A nanobody against Pseudoclavibacter nitroreductase

The surface of Pseudoclavibacter nitroreductase that this nanobody covers combines a hydrophobic patch on a helix and its adjoining loop with nearby strand and loop residues and several charged side chains. All structures are computed, and each outcome is a prediction about binding rather than a measurement.

Target sequence: MSEQQTVDAGARRVPTSEPVIDLIAGRWSPRAFSDATVSDATLAAGLEAARLAPSAYNSQPWRFIVGRRGGHVFDRILAHLIPFNQGWARDAAALVLNVAVIEADGRKAPLALYDLGLAVQSLVLQLQASDVASHQISGIDPDALDSEFGLGAGELAGLHAVTVTVIGVPGDPAQLDAGTRERETAPRERLPLDELVLLAD

Starting nanobody: QVQLVESGGGLVQAGGSLRLSCAASGSIFLINVMGWYRQAPGKQRELVAAITSGGDTNYADSVKGRFTISRDNAKNTVYLQMNSLKPGDTAVYYCNLAQPLLRKLLEYWGQGTQVTVSS

The two are predicted to dock like this:
């Protein structure tokens, strides 16, 4: 009989060489999710945090399409993930399609993807404050998602699907295959700070 | 432009093993997913196993415990070790490479290799 384990959020912390707030140090990206739901209030708080992100010229070039497990929007997003990601993301409590405004009023917004990343990270950290984990995926079919939701046409011209945030309560890694389970439970690693800082006074 | 070349298919008795290989060449980006799909006559193509450039794996329920996917990132080559083969594993196996670019998905397929499992 195999022993079941759940991953403790504290055990996923990365050793730090400088003081870092707990939400950042403890954030990680599980693939195993429990069947627990995420409340409407928790998800709304995450989207509110995203709304407050900075952007070039306060252009706020982000939009979100939100699907909850069991809902039609969830299924419509899930259908257009690459099959690798469908296999595990179907167990999530929610899927958020992150949409960029890459063009508005006939003008390109070349910083929109950067700004979207700022908003999505704010969402991630707010969810973490409620012990809700998330996993960012780019393994999606953006053209199919655009067609599915009418992005890039009509009143949604200039909007395009970019990534999906997979949201849920971390589950038992035993539900994953052995190789993925080992990586999900292994100590997390980051390059040392002196490799990241290329020049400093 | 990416080319995928499969090898390792063939005829094997039930309970036997085969190892498939797929070498990718061309413009291979750092972030990608390689995998194997199969299609039996009259059926839709289905995912068998996939592996990310970071080593994370996903398997169809029907092959878990019997098949193992692995990759060599230096050679851009993916392998499928197929053990305990059953007649129901008979299909054309296709190599796939998916390269997400945030605003589009670049996807490539091999020509396929036949796997036939005799009873």
């Amino acid at each position: 009989m195999s022993e079941q384990q759940t991953v403790d959020a504290g055990a996923r912390r990365v050793p730090t060489s400088e003081p870092v707030i707990d939400l950042i140090a403890g954030r990680w990206s599980p693939r195993a999710f429990s069947d627990a739901t995420v409340s409407d209030a928790t998800l709304a708080a995450g989207l509110e945090a995203a709304r407050l992100a900075p952007s070039a010229y306060n252009s706020q070039p982000w939009r979100f399409i939100v699907g909850r497990r069991g809902g039609h929007v969830f299924d419509r997003i899930l259908a257009h993930l690459i099959p690798f990601n469908q296999g595990w993301a179907r167990d999530a409590a929610a899927l958020v399609l992150n949409v960029a405004v890459i063009e508005a009023d006939g003008r390109k917004a070349p910083l929109a993807l950067y700004d979207l990343g700022l908003a999505v990270q704010s969402l991630v950290l707010q969810l973490q404050a409620s012990d809700v984990a998330s996993h960012q995926i780019s393994g999606i079919d953006p053209d199919a998602l655009d067609s599915e939701f009418g992005l890039g046409a009509g009143e949604l011209a200039g909007l395009h699907a970019v990534t999906v945030t997979v949201i849920g309560v971390p589950g038992d890694p035993a539900q994953l295959d052995a190789g993925t389970r080992e990586r999900e439970t292994a100590p997390r690693e980051r390059l040392p700070l002196d490799e990241l800082v290329l020049l400093a006074d | 432009q990416v080319q995928l070349v499969e090898s390792g298919g063939g005829l094997v008795q039930a309970g036997g093993s085969l190892r498939l290989s797929c070498a990718a060449s061309g413009s291979i980006f750092l972030i990608n997913v390689m995998g194997w799909y199969r299609q039996a006559p009259g059926k839709q193509r289905e995912l068998v196993a996939a592996i990310t450039s970071g080593g994370d794996t996903n398997y169809a329920d029907s092959v878990k415990g019997r098949f193992t996917i692995s990759r060599d990132n230096a050679k851009n080559t993916v392998y499928l070790q197929m053990n305990s083969l059953k007649p129901g594993d008979t299909a054309v196996y296709y190599c796939n490479l998916a390269q997400p670019l945030l605003r589009k998905l670049l996807e490539y397929w091999g020509q396929g290799t036949q796997v036939t499992v005799s009873s």

Residues are numbered sequentially along each chain, without an antibody numbering scheme. At the start, the binder's V33, Y37, L47, A50, T52 and N58 gather around the target's I82, P83 and F84. CDR2 also reaches the target's R31, D177, T180 and R183, while CDR3 meets L113, S138, G139, D141 and V162. Every swap is made in the binder, on the running best, which is initially the starting nanobody.

Mutant 1. Swapping V to E at position 33 (CDR1) and K to P at 104 (CDR3) is predicted to weaken binding greatly. V33 rests against the target's I82 and F84, while K104 only grazes its P142. The mutant has no reliable pose, but a charge beside hydrophobic residues and a proline constraining the loop are both plausible liabilities.

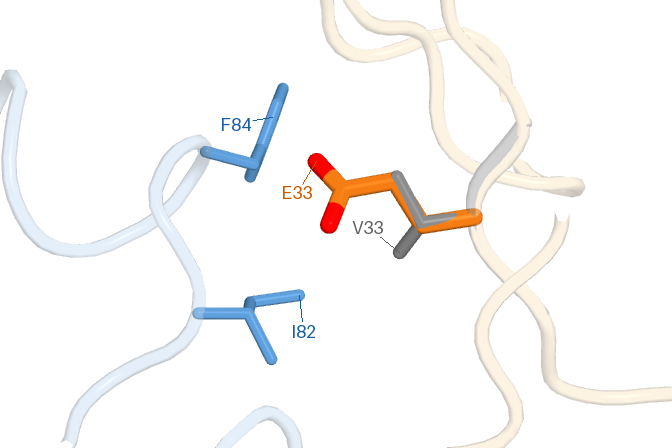
V to E at 33, overlaid on the earlier pose near target I82 and F84, with the old side chain gray, the new one orange and target residues blue. These views use one predicted model apiece and draw its polar contacts as dashes; the text counts only contacts that most of the models share.

Mutant 2. With T to Y at 57 (CDR2) and L to H at 105 (CDR3), the design underperforms badly in silico. The backbone of T57 hydrogen-bonds to the target's T180, and L105 lies against its I82 and D141. The new pose is uncertain; tyrosine may crowd the first site, or histidine may be too polar for the second.

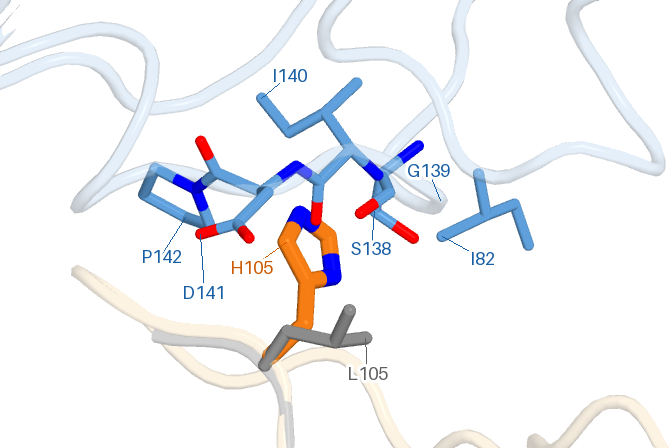
L to H at 105, overlaid on the earlier pose near target I82 and S138 through P142.

Mutant 3. G to S at 54 (CDR2) leaves predicted binding essentially unchanged. Glycine only brushes the target's R183, whereas the serine backbone hydrogen-bonds to it. The added bond brings no evident benefit, and the swap is not kept.

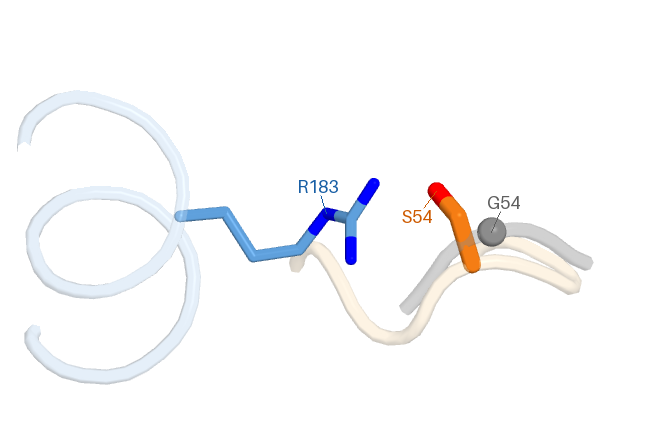
G to S at 54, beside target R183.

Mutant 4. T to N at 57 and R to A at 103 (CDR3) are together predicted to destabilize the complex. Alanine lacks the long side chain that R103 lays against the target's L113, and asparagine might disturb the backbone bond to the target's T180. Without a dependable pose, neither explanation is established.

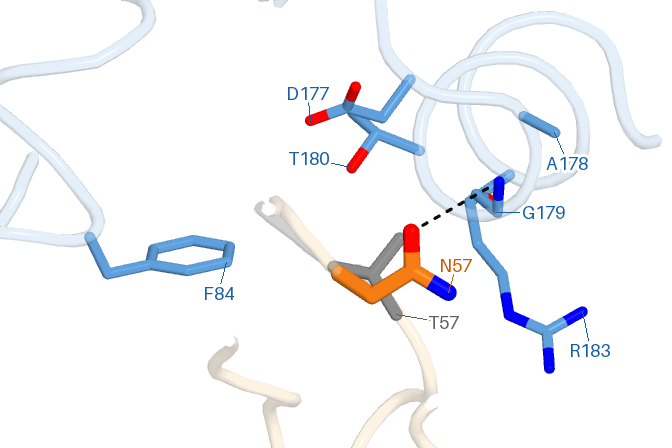
T to N at 57, with target F84, D177 through T180, and R183.

Mutant 5. Pairing V to R at 33 with D to N at 56 (CDR2) is predicted to weaken binding severely. D56 forms salt bridges with the target's R31 and R183, which neutral asparagine cannot do. Arginine puts bulk and charge where valine meets the target's I82 and F84. Either could explain the loss, though the mutant cannot be placed with confidence.

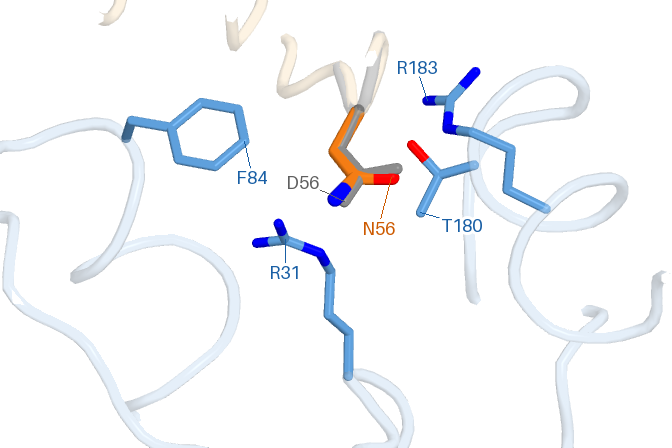
D to N at 56, overlaid on the earlier pose near target R31, F84, T180 and R183.

Mutant 6. The single swap I to K at 51 (CDR2) underperforms by a wide margin in silico. I51 has no persistent contact with the target and the mutant has no trustworthy pose, so contacts do not explain the result. This residue usually points into a nanobody's core, where lysine could unsettle the base of CDR2.

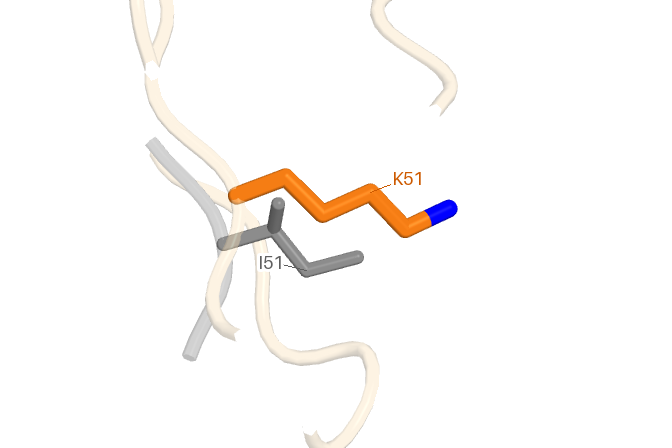
I to K at 51, with no target residue near enough to draw.

Mutant 7. A to M at 50 and D to R at 56, both in CDR2, are predicted to destabilize the complex strongly. A50 sits against the target's F84, possibly leaving no room for methionine. Arginine at 56 would face the target's R31 and R183 with like charge. Both readings are inferences, since no clear pose emerges.

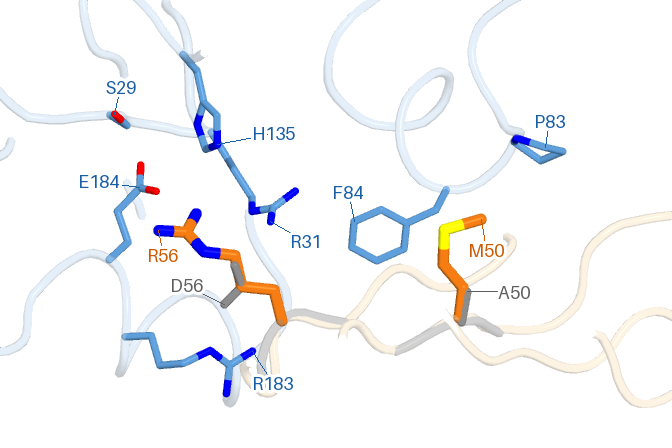
A to M at 50 and D to R at 56, overlaid on the earlier pose near target R31, P83, F84 and R183.

Mutant 8. Combining G to D at 55 (CDR2) with L to T at 105 gives a large predicted weakening of binding. The backbone of G55 hydrogen-bonds to the target's R183. Aspartate might seem to suit that arginine, but the pose is unresolved. The shorter, more polar threonine may cover the target's I82 poorly.

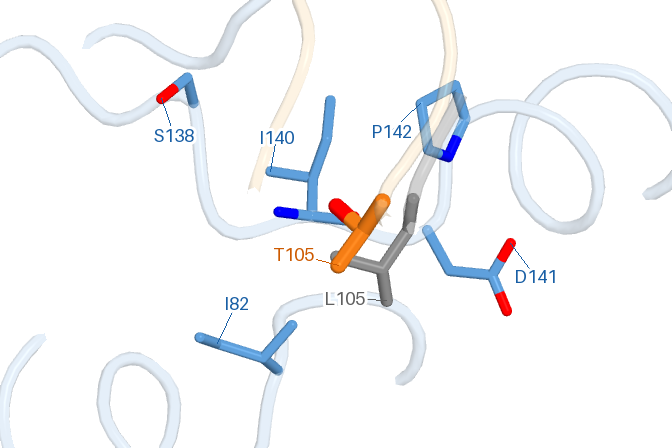
L to T at 105, with target I82, S138 and I140 through P142.

Mutant 9. The design carrying A to V at 50 and T to M at 57 heavily underperforms in silico, with no settled pose. Branched valine may crowd the target's F84, and methionine may shift the backbone that bonds to its T180. The pair does not separate these effects.

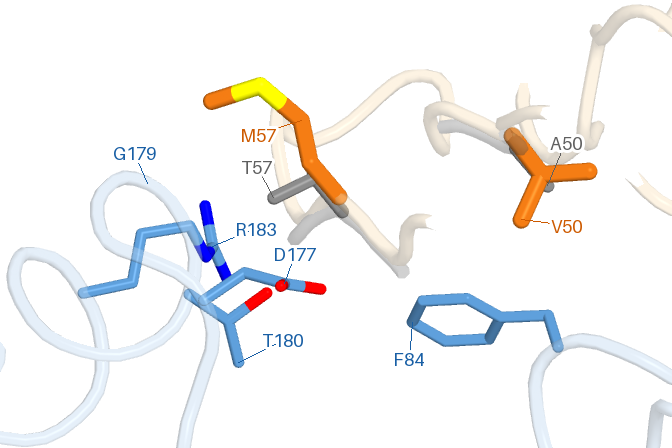
A to V at 50 and T to M at 57, with target F84, D177, G179, T180 and R183.

Mutant 10. Within CDR3, P to L at 100 and L to I at 105 are predicted to destabilize the complex sharply. P100 lies against the target's S138 and G139, where leucine may be too large. Isoleucine keeps position 105 hydrophobic but changes the shape offered to the target's I82. The resulting pose is too uncertain to show which matters.

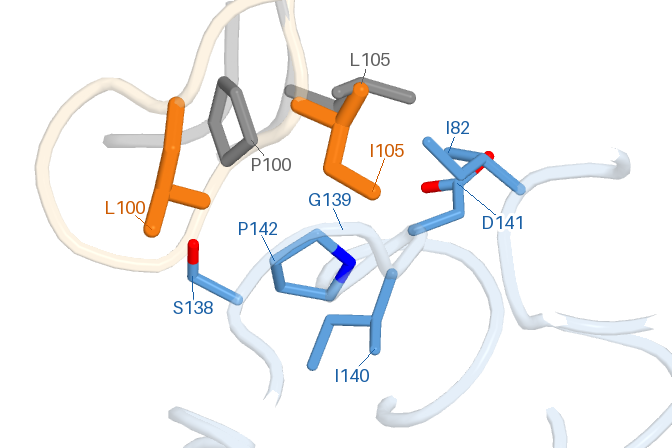
P to L at 100 and L to I at 105, overlaid on the earlier pose near target I82 and S138 through P142.

Mutant 11. P to I at 100 with L to V at 102, also in CDR3, is predicted to weaken binding substantially. No reliable pose results. Position 100 again gains bulk beside the target's S138 and G139, and valine may fall short of the target's V162, which leucine reaches.

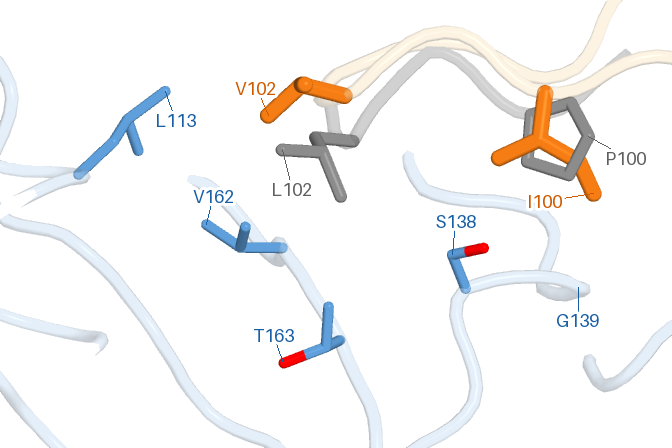
P to I at 100 and L to V at 102, with target L113, S138, G139, V162 and T163.

Mutant 12. G to F at 55 and Y to R at 59, both in CDR2, are predicted to strengthen binding. Arginine retains tyrosine's contact with the target's D177 and adds a salt bridge to it. F55 gives up the backbone bond to the target's R183 and only skims that residue and G179. The binder's T57 now lies against G179 and hydrogen-bonds to its backbone. The charge pair is an appealing explanation, but neither swap is tested alone. Both enter the running best.

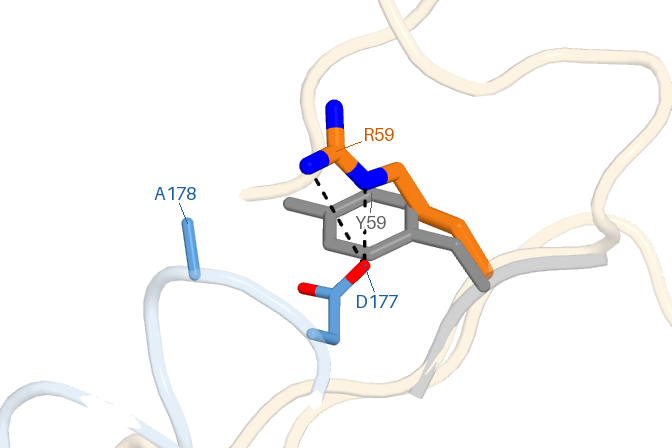
Y to R at 59, with target D177 and A178.

Mutant 13. With N to R at 58 (CDR2) and L to R at 105, the design falls far short of the running best in silico. N58 both touches the target's F84 and hydrogen-bonds to its backbone, a geometry arginine is unlikely to reproduce. R105 could in principle pair with the target's D141, but would also bring charge to I82. No convincing pose is found.

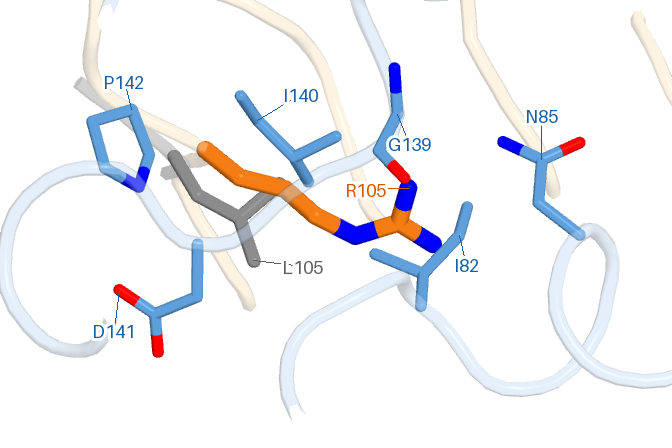
L to R at 105, overlaid on the earlier pose near target I82, N85 and G139 through P142.

Mutant 14. A to G at 50, together with G to S at 54, is predicted to stabilize the complex. Position 50 now scarcely meets the target's F84, while the backbone at 54 bonds to the target's R183 both before and after. The contacts offer no clear reason for the gain. Glycine may give F84 more room, but serine's neutral result in mutant 3 comes from a different background, so the credit stays shared. Both swaps are carried forward.

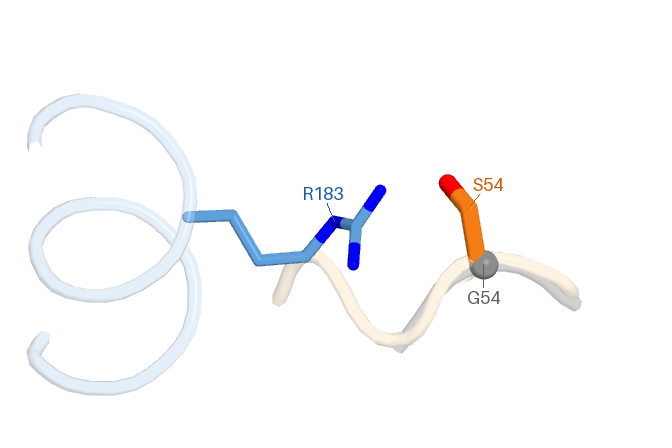
G to S at 54, shown with target R183.

Mutant 15. V to L at 33 and R to M at 103 perform on a par with the running best in silico. Leucine preserves contact with the target's I82 and F84. Methionine keeps arginine's contacts with the target's I102 and L113 and adds H160, while the binder's L105 loses touch with the target's D141. Uncharged, hydrophobic replacements appear tolerated at both sites, but neither is kept.

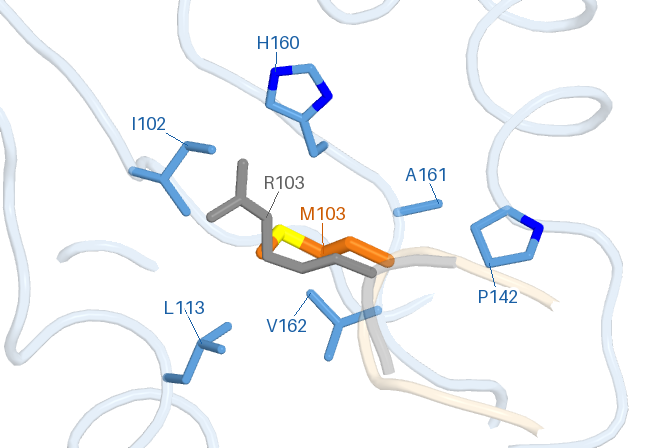
R to M at 103, with target I102, L113, P142 and H160 through V162.

Mutant 16. On its own, P to S at 100 outperforms the running best in silico. Both residues rest against the target's S138, so the contacts leave the improvement unexplained. A small polar residue may suit this spot or let CDR3 relax, consistent with the losses in mutants carrying leucine or isoleucine here. Serine joins the running best.

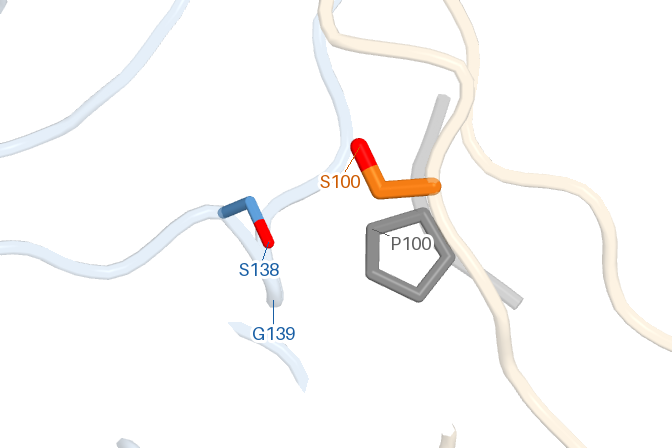
P to S at 100, with target S138 and G139.

Mutant 17. D to E at 56 and R to P at 103 make no appreciable difference to predicted binding. Glutamate keeps the salt bridge to the target's R31 and lies against T180 and R183, but no longer forms a salt bridge with R183. Proline gives up the target's L113 and H160 and only grazes P142, A161 and V162. Elsewhere, the binder's S100 trades packing for a hydrogen bond with S138, its L102 reaches T163, and its L105 loses D141. Gains and losses may cancel, and neither swap is kept.

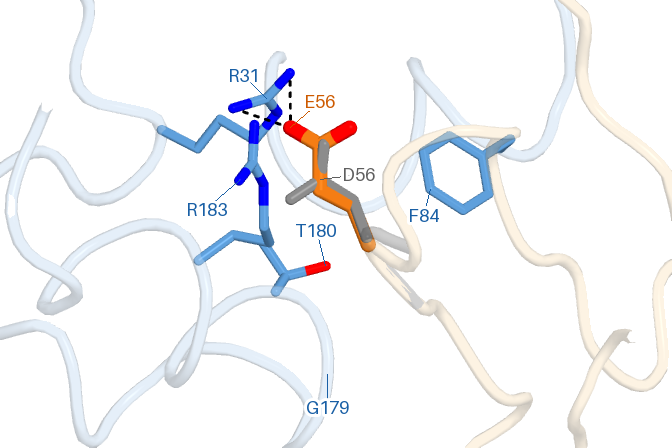
D to E at 56, with target R31, F84, G179, T180 and R183.

The best design overall is mutant 16, which carries G50, S54, F55, R59 and S100. It far outperforms the starting nanobody in silico, and its interface is modelled with confidence.

Final nanobody: QVQLVESGGGLVQAGGSLRLSCAASGSIFLINVMGWYRQAPGKQRELVAGITSSFDTNRADSVKGRFTISRDNAKNTVYLQMNSLKPGDTAVYYCNLAQSLLRKLLEYWGQGTQVTVSS

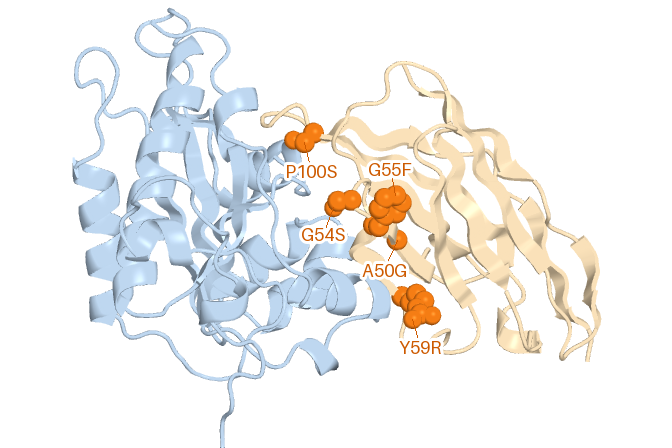
The final complex, with the target pale blue, the binder pale orange and side chains that differ from the start as orange spheres.

On this target, the predictions favor hydrophobic cover for I82, P83 and F84, supplied by the binder's V33, Y37, L47 and L105, with T52 and N58 against F84 and very little bulk at 50. They favor complementary charges nearby: an acidic residue at 56 for the target's R31 and R183, and arginine at 59 for its D177. In the final model, the binder's K104 also pairs with the target's D143, and its T57 hydrogen-bonds to D177, G179 and T180. A small serine is preferred at 100, beside the target's S138, whereas 103 accepts varied side chains.

The predictions argue against lysine at 51, charge at 33, loss of the acid at 56, bulk at 50 or 100, and replacement of T57, N58 or L105. Apart from position 51, these cautions rest on paired swaps and remain tentative for any single residue.